Student: The target is a Kazal-like domain-containing protein from Linum: MALGISLWVLHSKVEAGDICKGISKPDPESCPIYCLITDPVCGADGYTYWCGCVEAMCAETQVVRSGQC

The starting minibinder is: DLLKERDKAFVKRLDAINKMIVDLVRENPGALTDEVQSNFDIFFDQMVNAKKKVKKPDEYLSESEMETILADAQKIIDLILQ

Structure prediction before any mutation:
């Protein structure tokens, strides 16, 4: 499939850290994060961070995938 | 330093208010209107600024600032519960 050749974008970018690409580490004063809208991610520690990458970053945990564990 | 302890207690209260607002919305998701969201963004920015001041040794929260933040929080709660 021709889009499979652009696979580099999809194919080679499945790394744990890429899920939070473009998301800045939160100001330490913003932690802990209590969010109105959830955007769950699964941390390397096995916990689901319901407020997304910024919550996992507050906990200093790498995100291993989008979505809940 | 009595003023620093007052300010630390106030920002802990802000954390509790933040969680309460989030819990209220999660119990009633239909209340999450654009108006609630925009007012929450204002409150959140105020909370972060207050926390920064508390960490600085020569800065203190004014009573007017604290009253404004609490009033903004109450407005959000009123909007959710209306």
């Amino acid at each position: 499939m021709a889009l499979g050749i652009s696979l580099w974008v999809l194919h080679s970018k499945v790394e744990a850290g890429d899920i939070c690409k473009g998301i800045s580490k939160p100001d330490p004063e913003s932690c802990p994060i209590y969010c109105l809208i959830t955007d769950p991610v699964c941390g390397a520690d096995g916990y689901t961070y319901w407020c997304g990458c910024v919550e996992a970053m507050c906990a200093e945990t790498q995100v291993v995938r989008s979505g809940q564990c | 330093d009595l003023l620093k302890e007052r300010d630390k207690a106030f920002v802990k209260r802000l954390d509790a208010i933040n969680k309460m607002i989030v819990d209220l919305v999660r119990e009633n998701p239909g209340a999450l209107t654009d108006e609630v969201q925009s007012n929450f963004d204002i409150f959140f920015d105020q909370m972060v600024n207050a926390k920064k001041k508390v960490k600085k040794p020569d800065e203190y929260l004014s009573e007017s600032e604290m009253e404004t933040i609490l009033a903004d929080a109450q407005k959000i709660i009123d909007l959710i519960l209306q």

Tutor: All structures and binding outcomes here are predictions from modelled complexes, not measurements.

Student: The first design is K19E/Q37W, in the binder's first and second helices. The start has no reliable placement on the target, so neither Lys19 nor Gln37 has known partners. What happens?

Tutor: The modelled interface deteriorates, and the start remains the incumbent. The placement is still uncertain, so contacts cannot tell us whether the reversed charge or the bulky tryptophan is responsible.

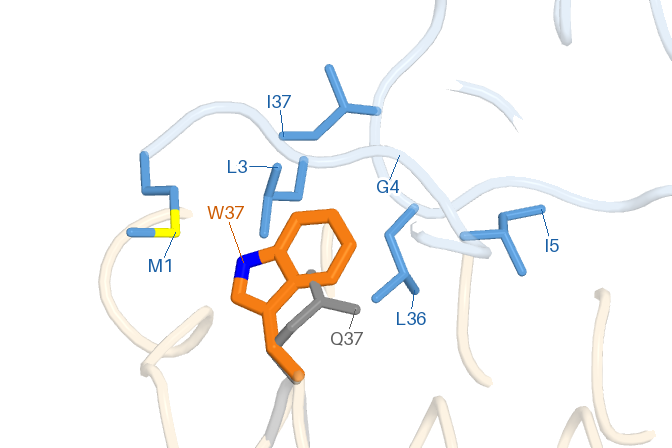
Q37W near target Met1, Leu3, Gly4, Ile5, Leu36 and Ile37, with the old side chain gray, the new one orange and target residues blue. These views use one predicted model apiece and draw its polar contacts as dashes; a bond that most other predictions lack is treated as absent in the text.

Student: What about D15E? The binder's Asp15, in the first helix, also has no contacts to go on.

Tutor: The modelled interface improves greatly, making this the incumbent. The binder now adopts a well-defined position, with Glu15 grazing the target's Pro32 and Tyr34. Glutamate keeps the charge, adds reach and favors helices more than aspartate does. That may help, though such faint contacts hardly explain so large a gain.

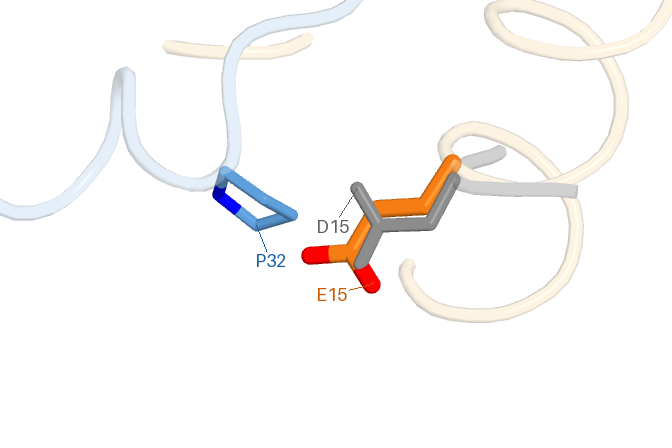
D15E beside the target's Pro32.

Student: The binder's Phe40, in the second helix, rests against the target's Leu36. How does F40Y fare?

Tutor: The modelled interface deteriorates sharply and the placement becomes uncertain, so Phe40 stays. Tyrosine adds only a hydroxyl. Perhaps, in this incumbent's arrangement, that polar group lands in a greasy spot without a partner.

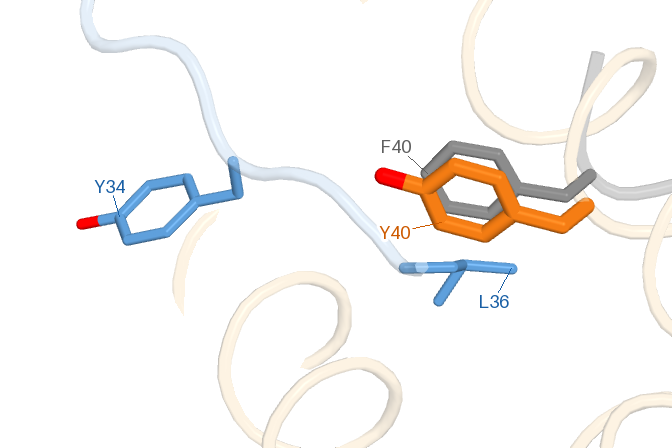
F40Y with the target's Tyr34 and Leu36.

Student: And R26N/L32F? The binder's Arg26, in the first helix, hydrogen-bonds to the backbone of target Cys35. Its Leu32, in the loop that follows, lies against target Leu36 and Ile37.

Tutor: There is a large deterioration in the modelled interface, and the incumbent stands. The binder has no dependable position. A rigid ring may fit poorly where leucine meets two aliphatic side chains, but asparagine's share cannot be separated out.

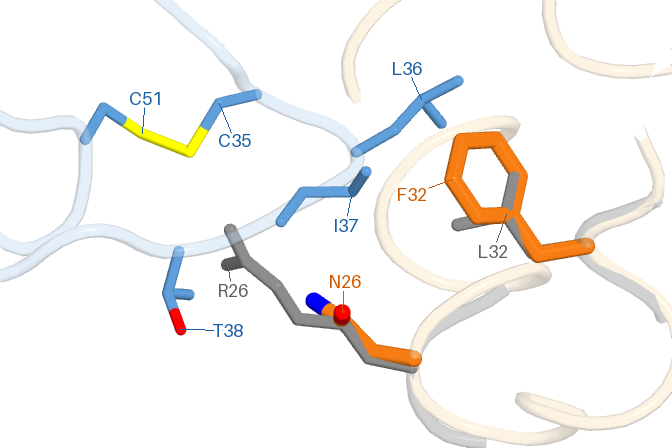
R26N/L32F with target Cys35, Leu36, Ile37, Thr38 and Cys51.

Student: F40Y/K52R again alters the ring beside target Leu36. The binder's Lys52, in the second helix, forms a salt bridge with target Asp27 and leans on Glu29. What results?

Tutor: The modelled interface deteriorates badly, with no settled placement, and neither edit is kept. F40Y alone does the same, so we learn only that arginine, which preserves the positive charge, does not rescue it.

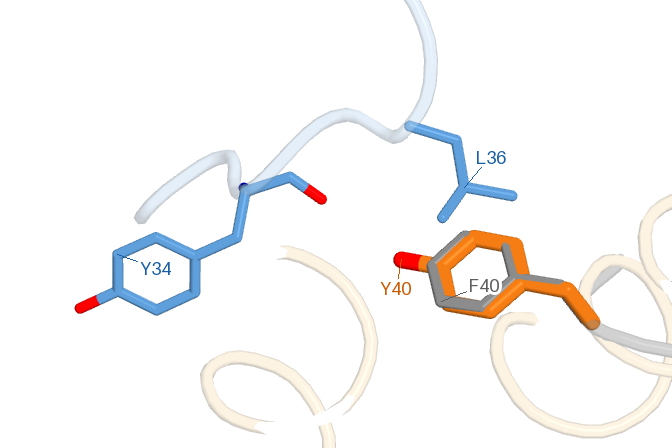
The F40Y edit of this pair, with target Tyr34 and Leu36.

Student: What does V48A do? The binder's Val48, in the second helix, touches Glu29 and Ser30 in a short target helix.

Tutor: It makes the modelled interface deteriorate greatly, so valine stays. The binder's position is no longer clear. Alanine suits helices well, so the likelier problem is that the two missing methyl groups were filling space against the target.

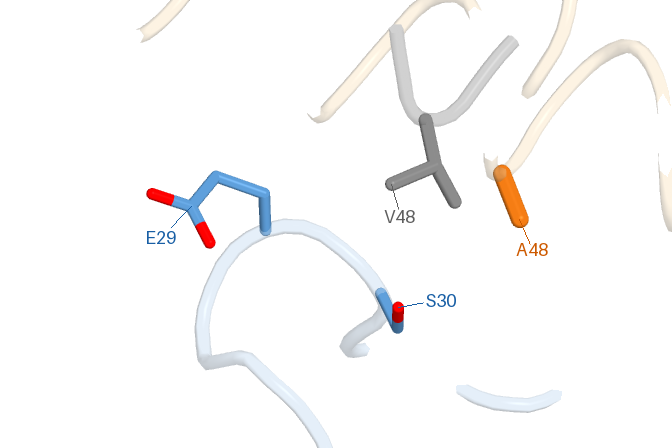
V48A with the target's Glu29 and Ser30.

Student: In I21F/F40L, the binder's Ile21, in the first helix, only brushes target Leu36, while Phe40 sits against it. How does that go?

Tutor: The incumbent holds, because the modelled interface deteriorates steeply and the docking becomes uncertain. Both positions stay hydrophobic, which suggests that shape matters around the target's Leu36. Either edit could be the cause.

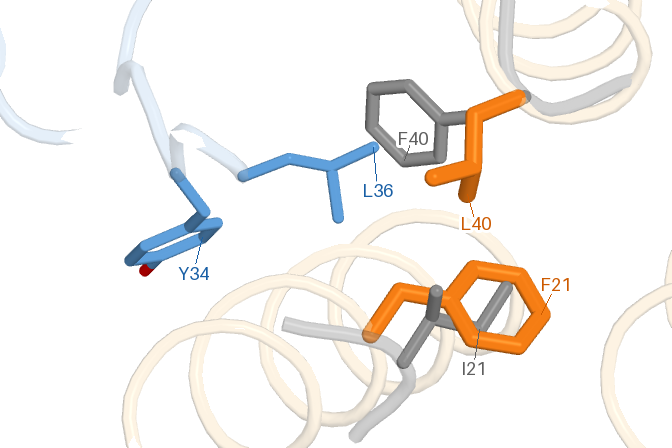
I21F/F40L with the target's Tyr34 and Leu36.

Student: Next is K19I/V22G, both in the first helix. The binder's Lys19 lies along target Tyr34, and its Val22 meets Tyr34 and Cys35.

Tutor: The modelled interface deteriorates by a wide margin, leaving no trustworthy placement, and both edits are dropped. Glycine removes a side chain and tends to loosen helices, while branched isoleucine may not follow a ring as lysine's flexible chain can. Both explanations are plausible.

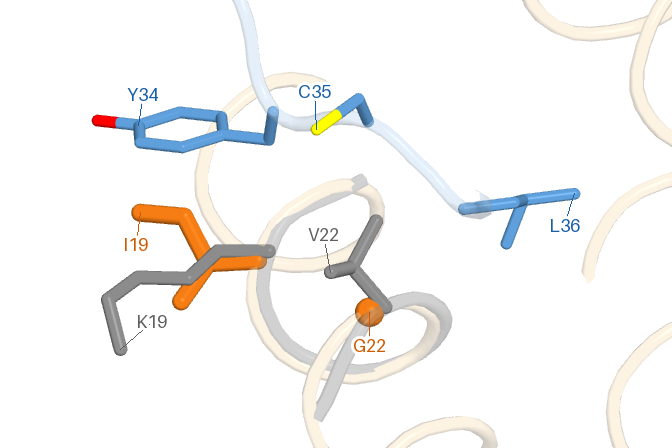
K19I/V22G with target Tyr34, Cys35 and Leu36.

Student: How about F44Y/K52R? The binder's Phe44, in the second helix, contacts target Ser30, and Lys52 has its partners Asp27 and Glu29.

Tutor: A heavy deterioration of the modelled interface leaves the incumbent in place. The binding position is unresolved. Both edits enlarge side chains at the interface, so crowding is possible, but neither is isolated.

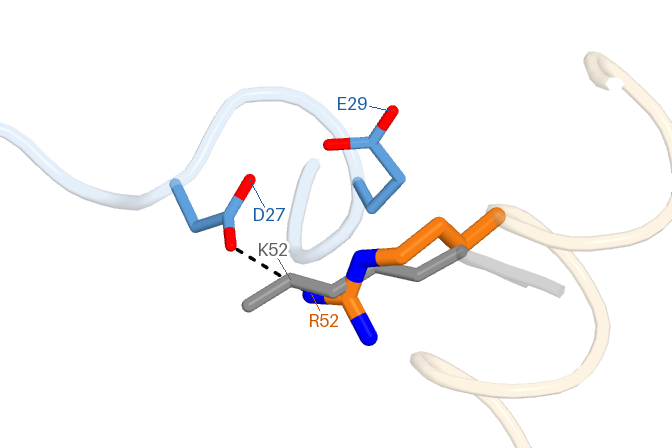
The K52R edit of this pair, with target Asp27 and Glu29.

Student: V22A/K52Y changes the binder's valine beside target Tyr34 and Cys35, and its lysine beside target Asp27 and Glu29. What is predicted?

Tutor: The modelled interface deteriorates severely, with no firm placement, so neither edit carries forward. Alanine offers less surface, and tyrosine cannot form a salt bridge with an acidic patch. Either loss might be enough.

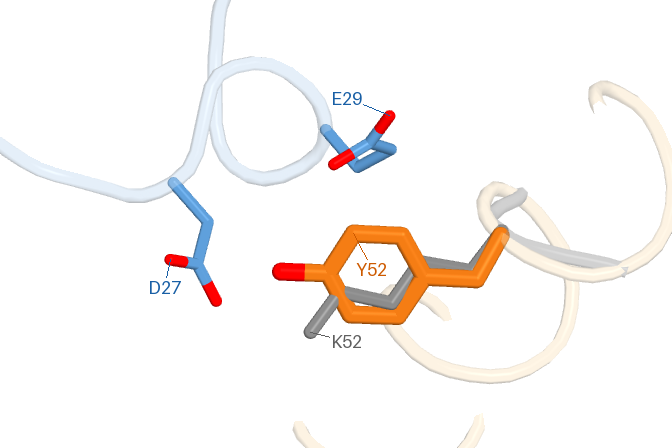
The K52Y edit of this pair, with target Asp27 and Glu29.

Student: Now N18A/E27L, both in the first helix. The binder's Asn18 touches target Tyr34 and hydrogen-bonds to its backbone. Its Glu27 has no lasting target contact.

Tutor: Here the modelled interface improves greatly, and this becomes the incumbent. Ala18 still touches Tyr34, and the binder's Phe40, Phe44 and Met47 now reach it too. Leu27 makes no steady contact. Besides the asparagine's hydrogen bond, the binder loses Val22's contact with target Cys35 and Lys51's hydrogen bond to the backbone of target Glu29.

My inference is that the smaller alanine lets Tyr34 settle into a hydrophobic pocket between the two helices, outweighing those losses. Leu27 could still contribute indirectly.

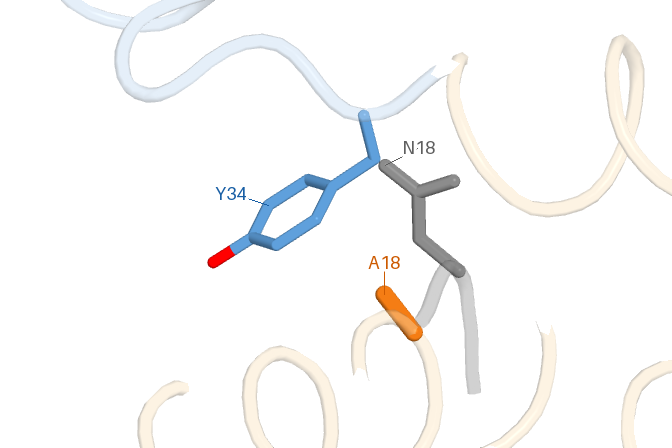
The N18A edit of this pair, with the target's Tyr34.

Student: What about F44L/D72N? The binder's Phe44 now touches target Ser30 and Tyr34, while its Asp72, in the third helix, has no steady partner on the target.

Tutor: The modelled interface improves, and both edits join the incumbent. Leu44 keeps the Tyr34 contact and gives up Ser30, while Asn72 remains without a partner. Leucine may line the pocket more comfortably, though removing a negative charge could also help against a target with acidic residues.

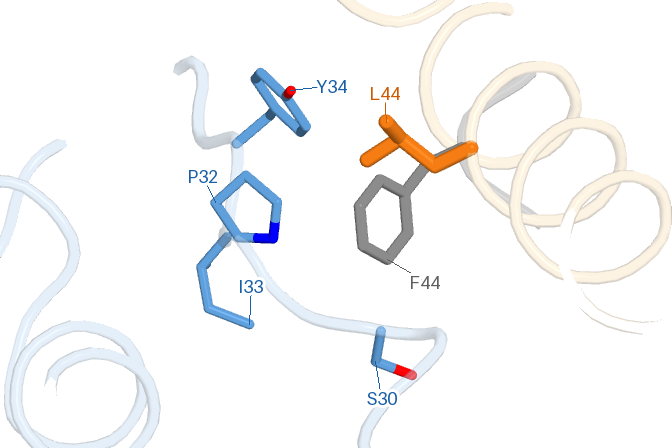
The F44L edit of this pair, with target Ser30, Pro32, Ile33 and Tyr34.

Student: Then R26F/Q37E. The binder's Arg26 bonds to the backbone of target Cys35 and now touches Thr38. Its Gln37 just skims target Leu36 and Ile37.

Tutor: With this pair the modelled interface deteriorates, so the incumbent is unchanged. Phe26 finds no steady contact, and Glu37 skims the same two residues. The binder's Val22 loses target Tyr34, while its Lys52 gains a salt bridge with target Asp27. A charge beside hydrophobic side chains may be costly, or the new ring may shift the fit.

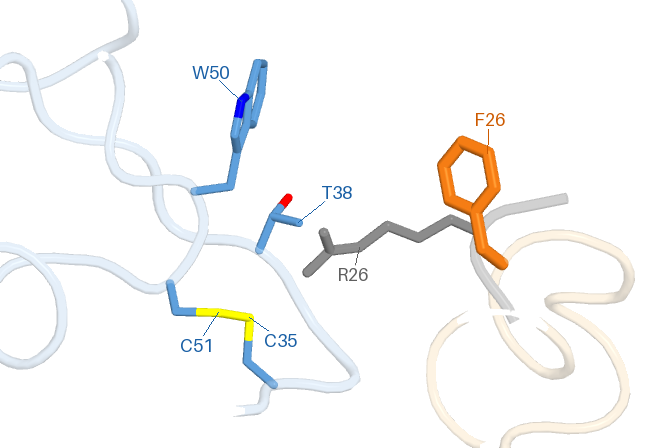
The R26F edit of this pair, with target Cys35, Thr38, Trp50 and Cys51.

Student: What does R26V do alone, replacing that same arginine beside target Cys35 and Thr38?

Tutor: The modelled interface is essentially unchanged, and the incumbent keeps Arg26. Val26 has no lasting target contact, so the arginine's hydrogen bond appears dispensable here. Its loss alone therefore probably does not explain the previous design's decline.

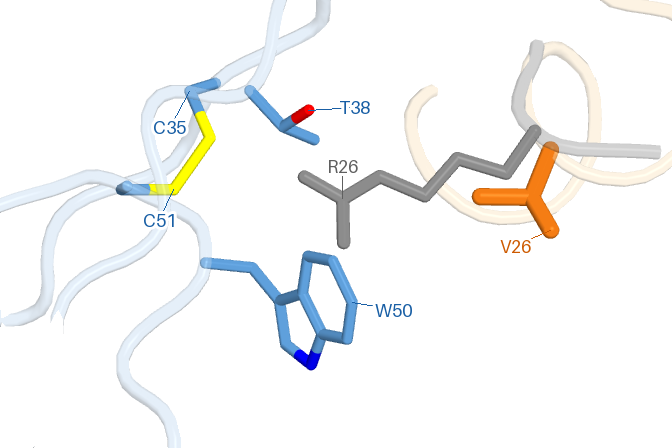
R26V with target Cys35, Thr38, Trp50 and Cys51.

Student: The binder's Ala18 sits against target Tyr34. What comes of A18L?

Tutor: The modelled interface deteriorates dramatically, and alanine stays. Leu18 touches Tyr34, but the binder's Leu44 no longer does. The larger side chain probably displaces the ring from its pocket. Together with the earlier asparagine, this suggests that position 18 needs to be small, and that hydrophobicity is not enough.

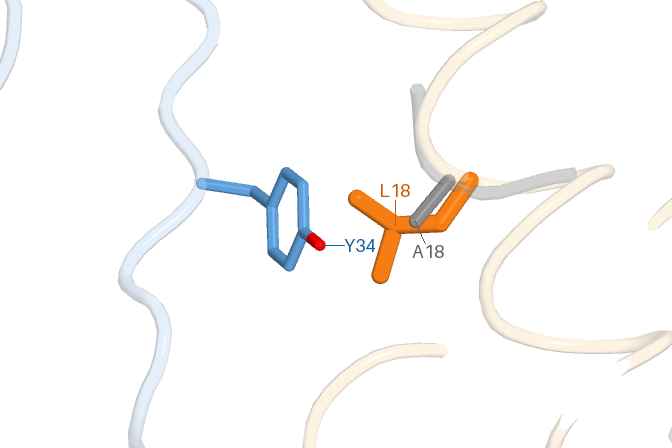
A18L with the target's Tyr34.

Student: How does F40Y fare in this incumbent, where the binder's Phe40 touches both target Tyr34 and Leu36?

Tutor: The modelled interface holds about level, so Phe40 is retained. Tyr40 keeps both contacts and hydrogen-bonds to the backbone of target Tyr34. The binder's Glu15 also gains a hydrogen bond and close contact with Tyr34, while Leu44 loses touch with it. The hydroxyl now has a partner, which may be why an edit so damaging earlier is tolerated, but the extra bonds bring no net gain.

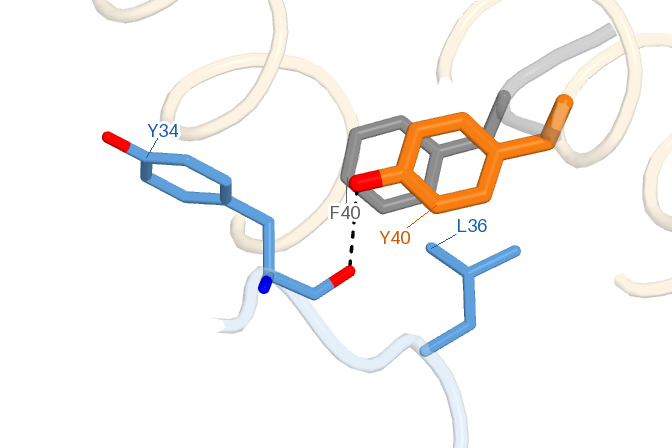
F40Y in this incumbent, with target Tyr34 and Leu36.

Student: Which design is best overall?

Tutor: The one carrying D15E/N18A/E27L/F44L/D72N, whose modelled interface is well defined and greatly improved over the start: DLLKERDKAFVKRLEAIAKMIVDLVRLNPGALTDEVQSNFDIFLDQMVNAKKKVKKPDEYLSESEMETILANAQKIIDLILQ

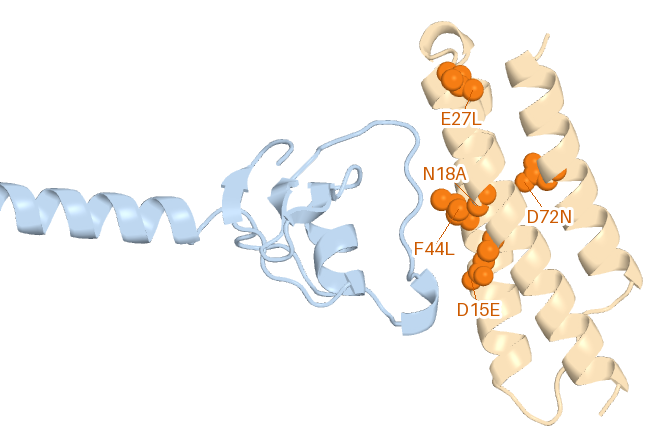
The final complex, with the target pale blue, the binder pale orange and side chains that differ from the start as orange spheres.

Student: So what does this target want from a binder?

Tutor: The predictions favor a hydrophobic pocket around the target's Tyr34, formed by binder Ala18, Val22, Phe40, Leu44, Met47 and the carbon chain of Lys19. Position 18 should be small, 44 does well as leucine, and 40 can be aromatic, with tyrosine tolerated only in the later setting. Glutamate is preferred to aspartate at nearby position 15.

Further along that target loop, Leu36 is covered by binder Val25, Leu32 and Phe40, with Leu32 also meeting target Ile37. Binder Arg26 reaches target Cys35 and Thr38, but valine does about as well.

On the other side, the target's Glu29 is met by binder Val48, Lys51, Lys52 and Lys55. Lys55 supplies a salt bridge, and Lys51 hydrogen-bonds to the backbone of target Cys31. This points to valine-sized packing among long, positive side chains, although Val25, Met47, Lys51 and Lys55 are never varied.

The predictions argue against adding bulk at 18 or trimming 48 to alanine. Less certainly, since these edits come in pairs, they discourage shrinking 22, placing rings at 21 or 32, and replacing Lys19 or Lys52. Here a snug fit around the target's Tyr34 seems to matter more than extra hydrogen bonds.